Engineer: The target is a GNAT family N-acetyltransferase from Phaeodactylibacter sp.

Target sequence: MLEITTSRLRLIALSLEQLNLLINNMDQLQEQLGLTPFDVQLTPEFDAEYIESIQEFCLPQVEAYPEDYAWFTHWIVVHQTDNRRIGGIGLGGLPDEQGESMIGYYIDPRYAGRGLATEAAGALCNWLGRDVRLDALIATVPVGHIASERVLQKIGFEQISVDEGLGLWRKEV

Starting minibinder: MEELTEEEKKELRKKAKEYLKKRKKYFKKLIKEYKKKGADKKEIKYLVTLRNRYIWAHFLFFLGL

Analyst: Every structure and outcome here is a computed prediction, and no affinity has been measured.

Engineer: What happens when the binder takes Arg13Lys, Lys15Glu, Arg53Gln and Gly64Leu?

Analyst: A large predicted loss. Originally, binder Arg13 forms a salt bridge with target Glu45, and binder Arg53 hydrogen-bonds to the target backbone at Gly92, Leu94 and Glu100. The mutant has no reliable pose, so the responsible substitution is unclear.

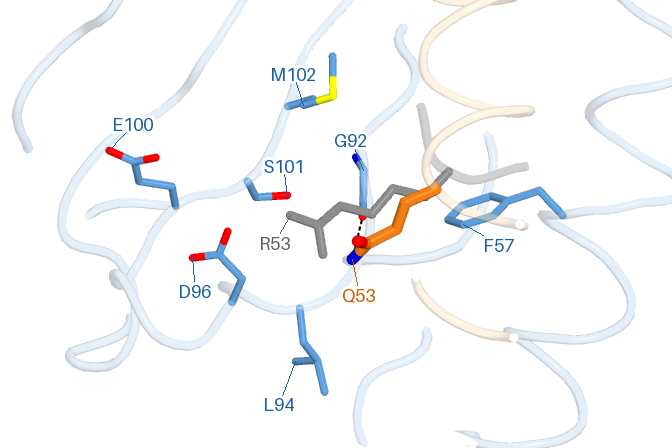
Arg53Gln near target Phe57, Gly92 and Leu94, with the old side chain gray, the new one orange and target residues blue. In every panel, a dashed line is a polar contact in that particular model; the text follows the consensus of the predictions, so the two can differ.

Engineer: What about Arg13Lys with Tyr46His?

Analyst: The pair is predicted to be tolerated, without improving on the start. Lys13 still touches target Thr43 but gives up Glu45 and Phe46, so that salt bridge seems dispensable here. Binder position 46 has little target contact either way.

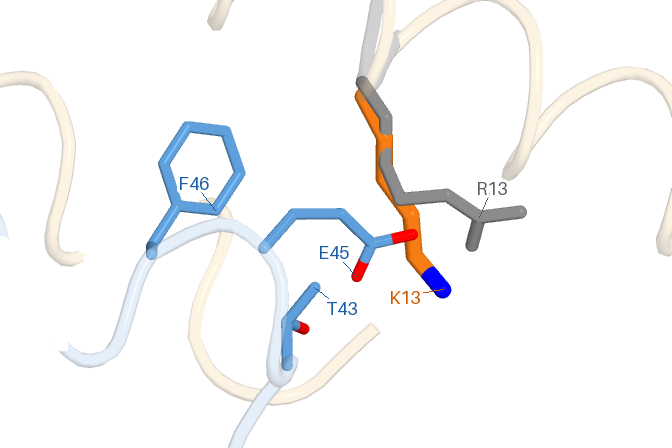
Arg13Lys beside target Thr43, Glu45 and Phe46.

Engineer: And Glu2Asn with Ala57His?

Analyst: No real change is expected, and the starting design stays. Asn2 trades a salt bridge with target Arg150 for a hydrogen bond. His57 keeps alanine's contacts with target Met102 and Ile103 and adds a hydrogen bond to Thr140, without net benefit.

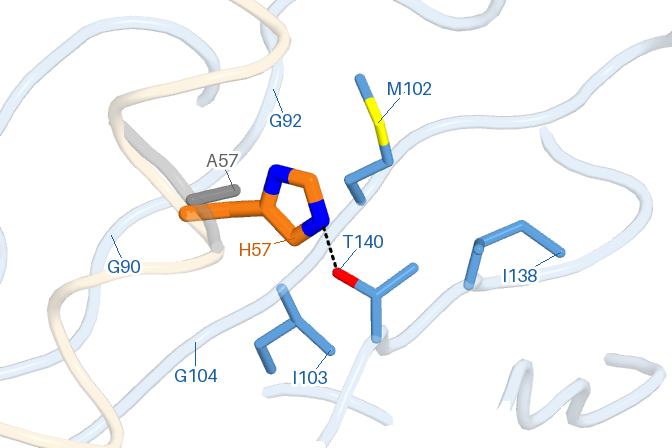
Ala57His near target Met102, Ile103 and Thr140.

Engineer: How do Arg13Ala and Ile55Ala fare?

Analyst: They are expected to hurt. Alanine cannot reach target Thr43 or Glu45 as Arg13 does, and only grazes Phe46. Binder Ile55 has little target contact to lose, so the shortened side chain at 13 is the likelier cause.

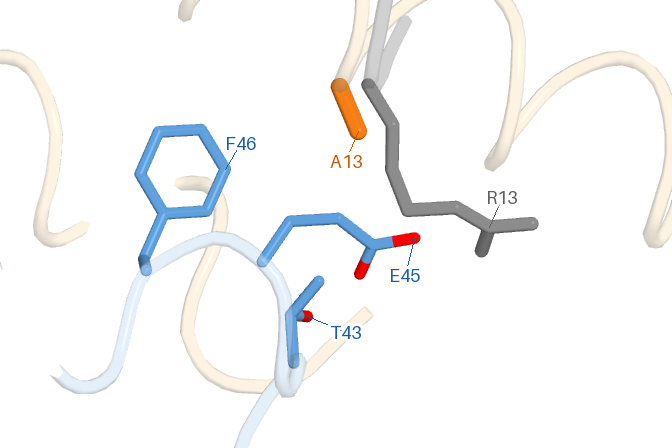
Arg13Ala beside target Thr43, Glu45 and Phe46.

Engineer: Suppose we combine Leu12Lys, Trp56Ile, Phe59Tyr and Leu65Trp.

Analyst: That is predicted to be severely damaging, leaving no dependable pose. In the starting binder, Leu12 rests on target Pro142 and His145, Leu65 on His145, and Phe59 on Phe46 and Tyr50. Trp56 nestles among target Tyr50, Ile54, Phe57 and His74. Isoleucine may underfill that pocket, but the other substitutions could contribute.

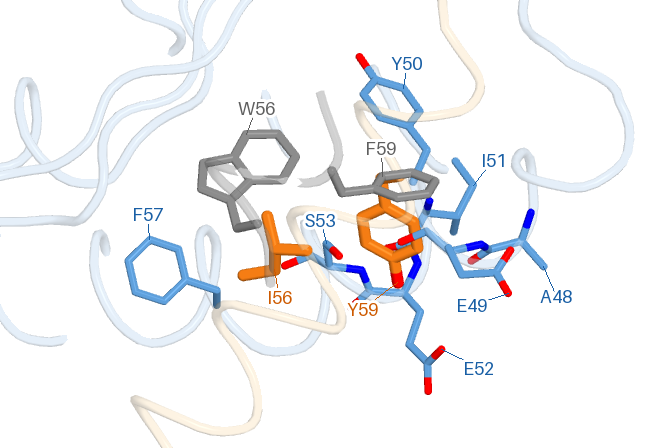
Trp56Ile and Phe59Tyr laid onto the earlier pose, near target Glu49, Tyr50, Ser53 and Phe57.

Engineer: What do Tyr19Phe and Phe61Tyr do?

Analyst: They come out neutral in the prediction and are not kept. Either ring at binder position 19 lies against target Leu166. Tyr61 retains most of phenylalanine's packing, losing target Ala139 while hydrogen-bonding to the Ile103 backbone. The site apparently accommodates a hydroxyl without rewarding it.

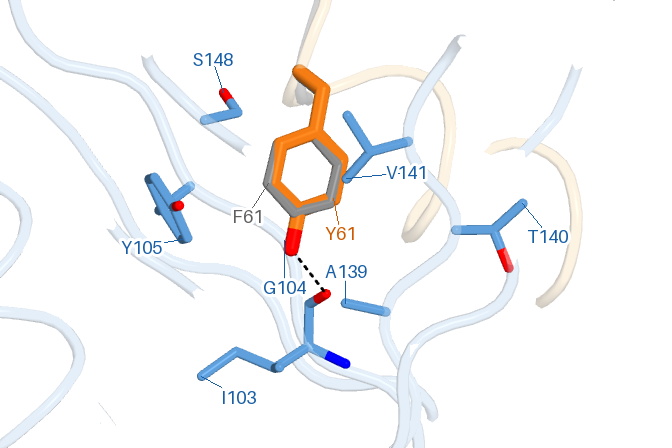
Phe61Tyr among target Ile103, Tyr105, Val141 and Ser148.

Engineer: How about Ala57Pro and Phe59Leu?

Analyst: A predicted gain, making this the best design so far. Pro57 adds target Leu91 to alanine's contacts with Met102 and Ile103, while Leu59 covers Phe46, Glu49 and Tyr50 just as phenylalanine does. Proline often disrupts helices, but its compact nonpolar ring may fit this spot. Neither substitution can take sole credit.

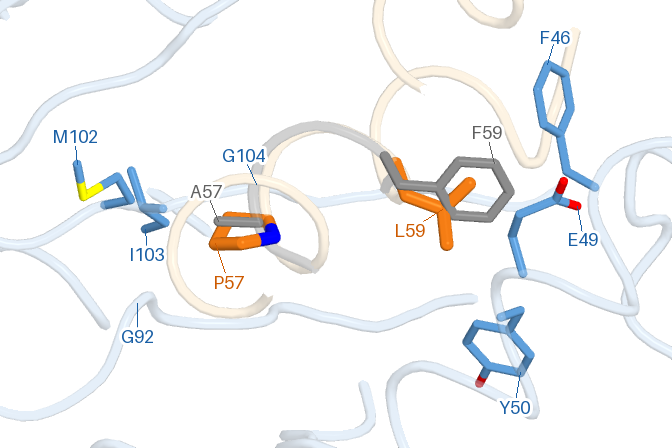
Ala57Pro and Phe59Leu near target Phe46, Tyr50, Met102 and Ile103.

Engineer: On that background, what of Lys17Gln and Lys24Glu?

Analyst: These are predicted to be damaging. The binder's lysines form salt bridges with target Glu45 and Glu52, respectively. Gln17 offers a backbone hydrogen bond instead, and Glu24 puts a negative charge beside Glu52. This acidic stretch probably prefers positive partners.

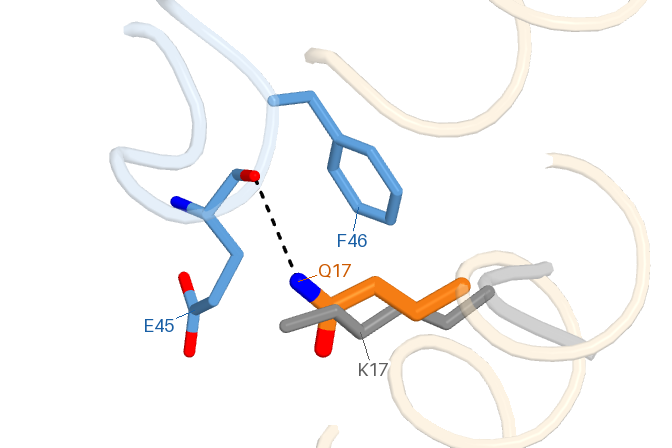
Lys17Gln beside target Glu45 and Phe46.

Engineer: And Leu20Phe with Arg53Gln?

Analyst: The prediction is essentially unchanged, so neither is adopted. Phe20 meets target Phe46 and Glu49 as leucine does. Gln53 keeps the hydrogen bond to target Gly92 but loses those to Leu94 and Glu100, along with a salt bridge to Asp96. Arg53Gln alone therefore seems unlikely to explain the first mutant's loss.

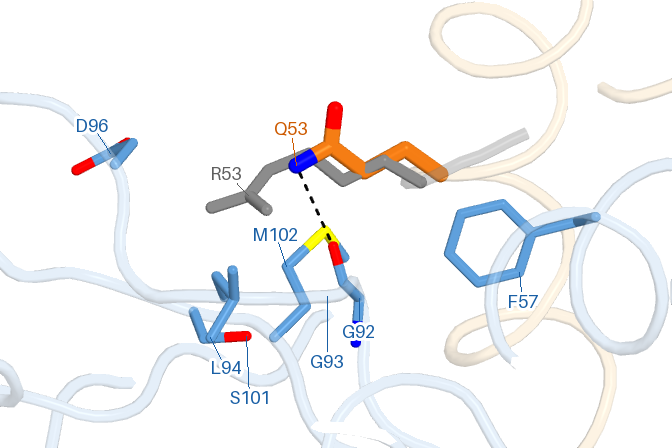
Arg53Gln near target Gly92, Leu94 and Asp96.

Engineer: What comes of Asn52Asp and Gly64Thr?

Analyst: Together they are expected to help, and both carry forward. Where glycine only brushes the target, Thr64 sits against Tyr106 and Pro109 and hydrogen-bonds to the Ile107 backbone. Asp52 loses a hydrogen bond to target Glu56 and brings like charges together, so threonine is the more plausible source of the gain.

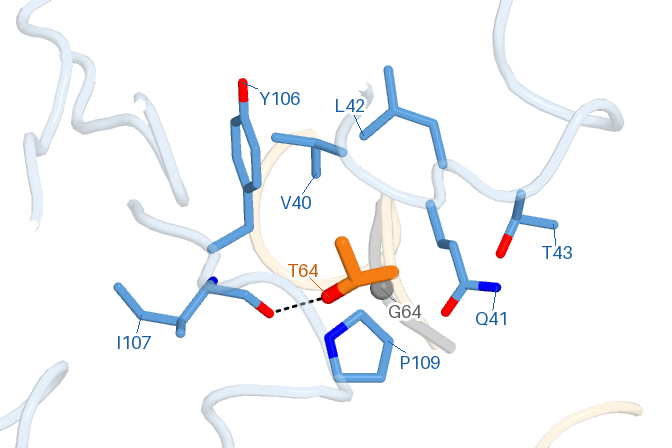
Gly64Thr near target Tyr106, Ile107 and Pro109.

Engineer: Then Leu4Asn and Leu63Phe?

Analyst: This mutant is a predicted loss. Asn4 adds hydrogen bonds to the target backbone at Gly144 and Ile146, and Phe63 adds Leu42 and Phe46 to leucine's contacts with Tyr50 and Tyr106. However, binder Leu12, His58 and Leu60 each lose contact with part of the target. The larger ring may unsettle the surrounding fit.

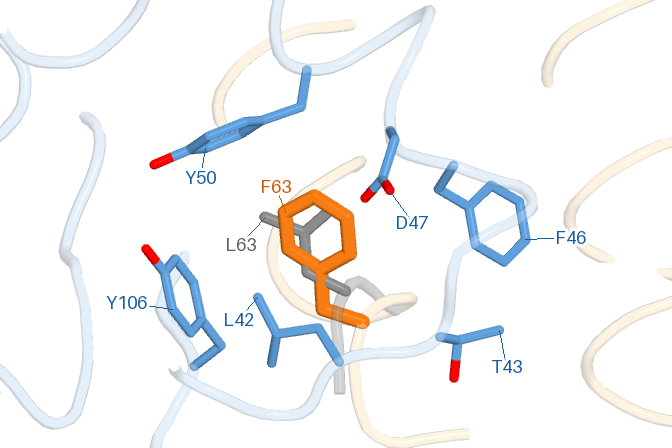
Leu63Phe among target Leu42, Phe46, Tyr50 and Tyr106.

Engineer: How does Arg13Tyr with Asp52Ser compare?

Analyst: It is expected to hurt. Tyr13 hydrogen-bonds to target Thr43 but gives up the Glu45 salt bridge, while Ser52 removes the like charge near target Glu56. Since Arg13Lys is tolerated without that bridge, the contacts don't clearly explain the loss.

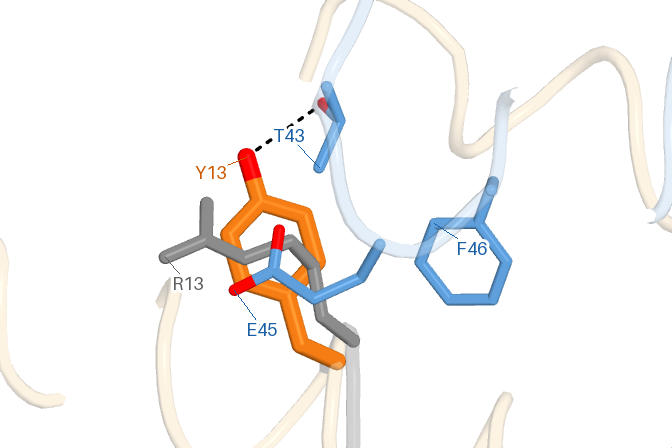
Arg13Tyr beside target Thr43, Glu45 and Phe46.

Engineer: What about Trp56Tyr and Leu63Val?

Analyst: The mutant is predicted to be tolerated, though it isn't kept. Tyr56 preserves most of tryptophan's packing, losing target Tyr50 but hydrogen-bonding to His74. Val63 still reaches target Tyr50 and Tyr106 and pairs with the Thr43 backbone. Another aromatic at 56 and a smaller aliphatic at 63 appear sufficient.

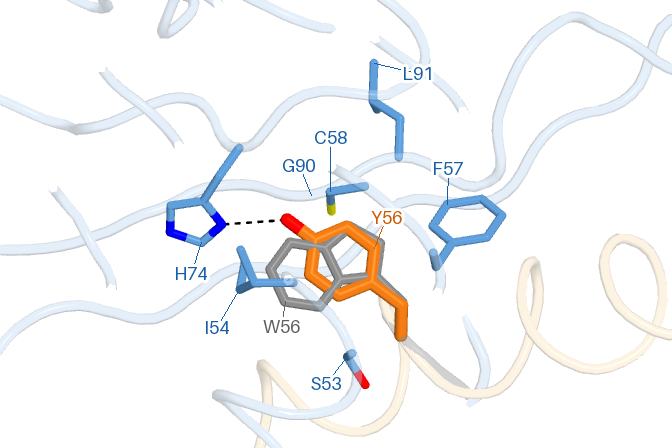
Trp56Tyr among target Ile54, Phe57, Cys58 and His74.

Engineer: And Leu12Asn with Arg13Met?

Analyst: The predicted loss is large. Leu12 lies against target Pro142, Gly144 and His145, a patch that the polar asparagine only skims. Met13 keeps arginine's packing but cannot form its salt bridge. Binder His58 and Phe61 also lose hydrogen bonds, suggesting that the loosening spreads to the second helix.

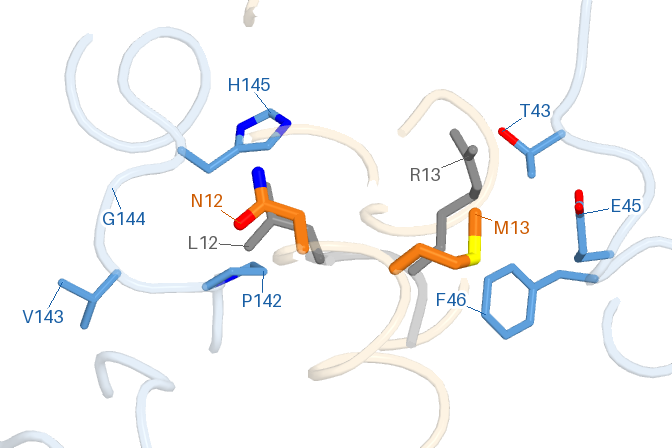
Arg13Met and Leu12Asn near target Glu45, Phe46, Pro142 and His145.

Engineer: What follows from Thr49Val and His58Thr?

Analyst: They are predicted to be advantageous, giving a new best design so far. Val49 settles against target Gln61, which threonine scarcely reaches. Thr58 replaces histidine's hydrogen bonds to target Thr140 with simple packing. A closer fit may outweigh those bonds, though other contacts also disappear, including binder Thr64's bond to target Ile107.

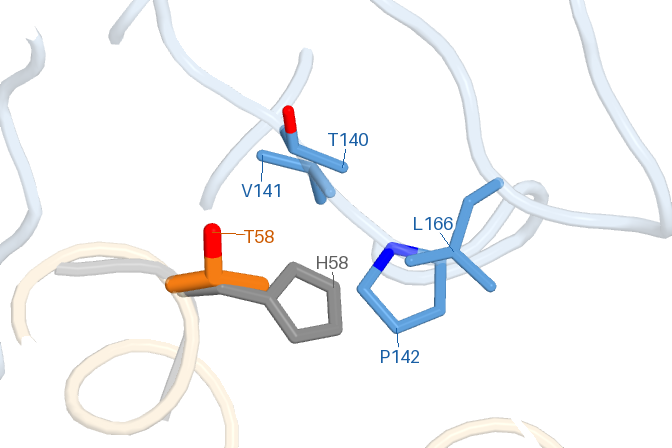
His58Thr near target Thr140 and Leu166.

Engineer: How about Lys15Ile, Arg23Val, Tyr54Lys and Leu60Met?

Analyst: The set brings a predicted gain and is retained. Ile15 exchanges lysine's hydrogen bond to target Val143 for packing on Gly165. Binder position 23 stays clear of the target, and Lys54 keeps tyrosine's contact with target Met102. Flexible Met60 occupies leucine's pocket by target Tyr50, Ile89 and Tyr106, though it loses His74. No single substitution stands out as the cause.

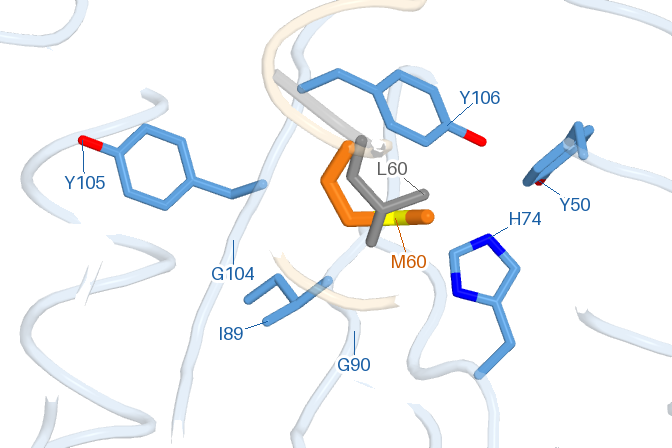
Leu60Met among target Tyr50, Ile89, Tyr105 and Tyr106.

Engineer: What happens with Arg51Tyr and Leu63Ile?

Analyst: They are expected to hurt badly. The pose shifts, and Ile63 meets target Phe46 in place of Tyr50 and Tyr106, losing the backbone bond to Thr43. Binder position 51 makes no lasting target contact either way. Branching near the backbone is an incomplete explanation, since valine shares it and is tolerated in an earlier mutant.

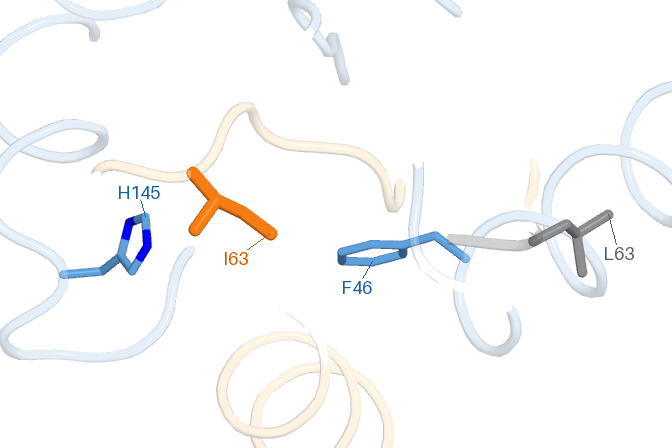
Leu63Ile near target Phe46 and His145, with the old binder laid onto the new pose.

Engineer: And Met60Trp with Leu63Asp?

Analyst: The prediction is a heavy loss. Trp60 gains target His74 but loses Ile89 and Gly90, while Asp63 loses Tyr50 and the Thr43 backbone bond. Extra bulk in the pocket and a charge among nonpolar side chains could both be costly.

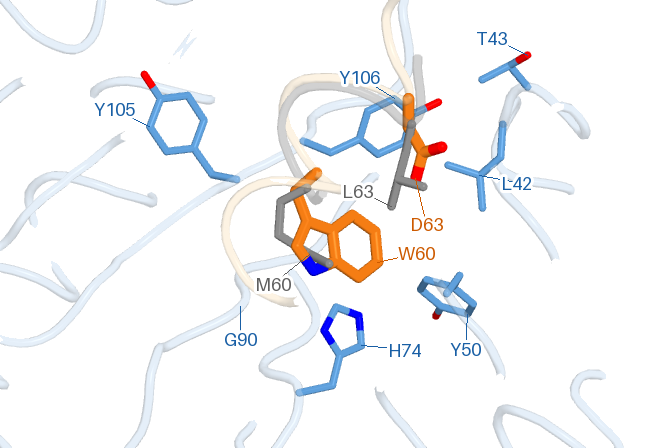
Met60Trp and Leu63Asp near target Leu42, Tyr50, His74 and Tyr106.

Engineer: What of Asp52Thr and Phe62Ala?

Analyst: That pair is predicted to be strongly damaging, and the pose moves. Binder Phe62 spans target Phe46 and Pro142, and alanine reaches neither. Thr52 contacts target Ser53 instead of Phe57. Binder Leu12 and Arg13 lose contacts too, suggesting that the ring helps seat both helices.

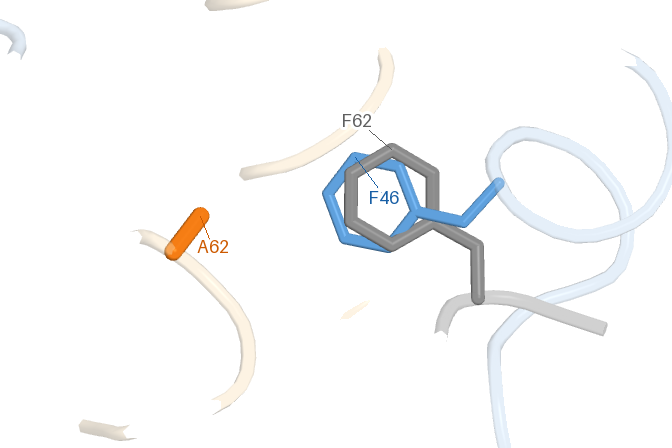
Phe62Ala near target Phe46, with the old binder laid onto the new pose.

Engineer: Which design is best overall?

Analyst: The one carrying Lys15Ile, Arg23Val, Thr49Val, Asn52Asp, Tyr54Lys, Ala57Pro, His58Thr, Phe59Leu, Leu60Met and Gly64Thr. It is a large predicted gain over the start, with a confidently modelled interface.

Final sequence: MEELTEEEKKELRKIAKEYLKKVKKYFKKLIKEYKKKGADKKEIKYLVVLRDRKIWPTLMFFLTL

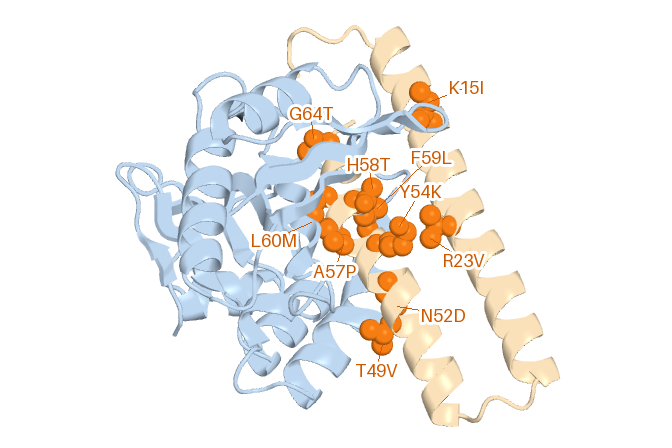
The final complex, with the target pale blue, the binder pale orange and side chains that differ from the start as orange spheres.

Engineer: So what does this target want from a binder?

Analyst: The predictions favor a largely nonpolar end to the binder's second helix. That means an aromatic at 56 by target Phe57 and His74, methionine or leucine at 60 by Tyr50 and Tyr106, and aromatics at 61 by Val141 and at 62 between Phe46 and Pro142. Leucine suits 63, whose backbone pairs with target Thr43. Pro57, Thr58, Leu59 and Thr64 round out the binder's surface, though each arrives with other substitutions.

On the first helix, they favor leucine at 12 against target His145, a long basic side chain at 13, and lysines at 17 and 24 facing the target's glutamates. They disfavor mutants with a polar residue at 12, an acid at 24, tryptophan at 60, alanine at 62, or aspartate, isoleucine or phenylalanine at 63. Added hydrogen bonds alone bring no dependable predicted gain.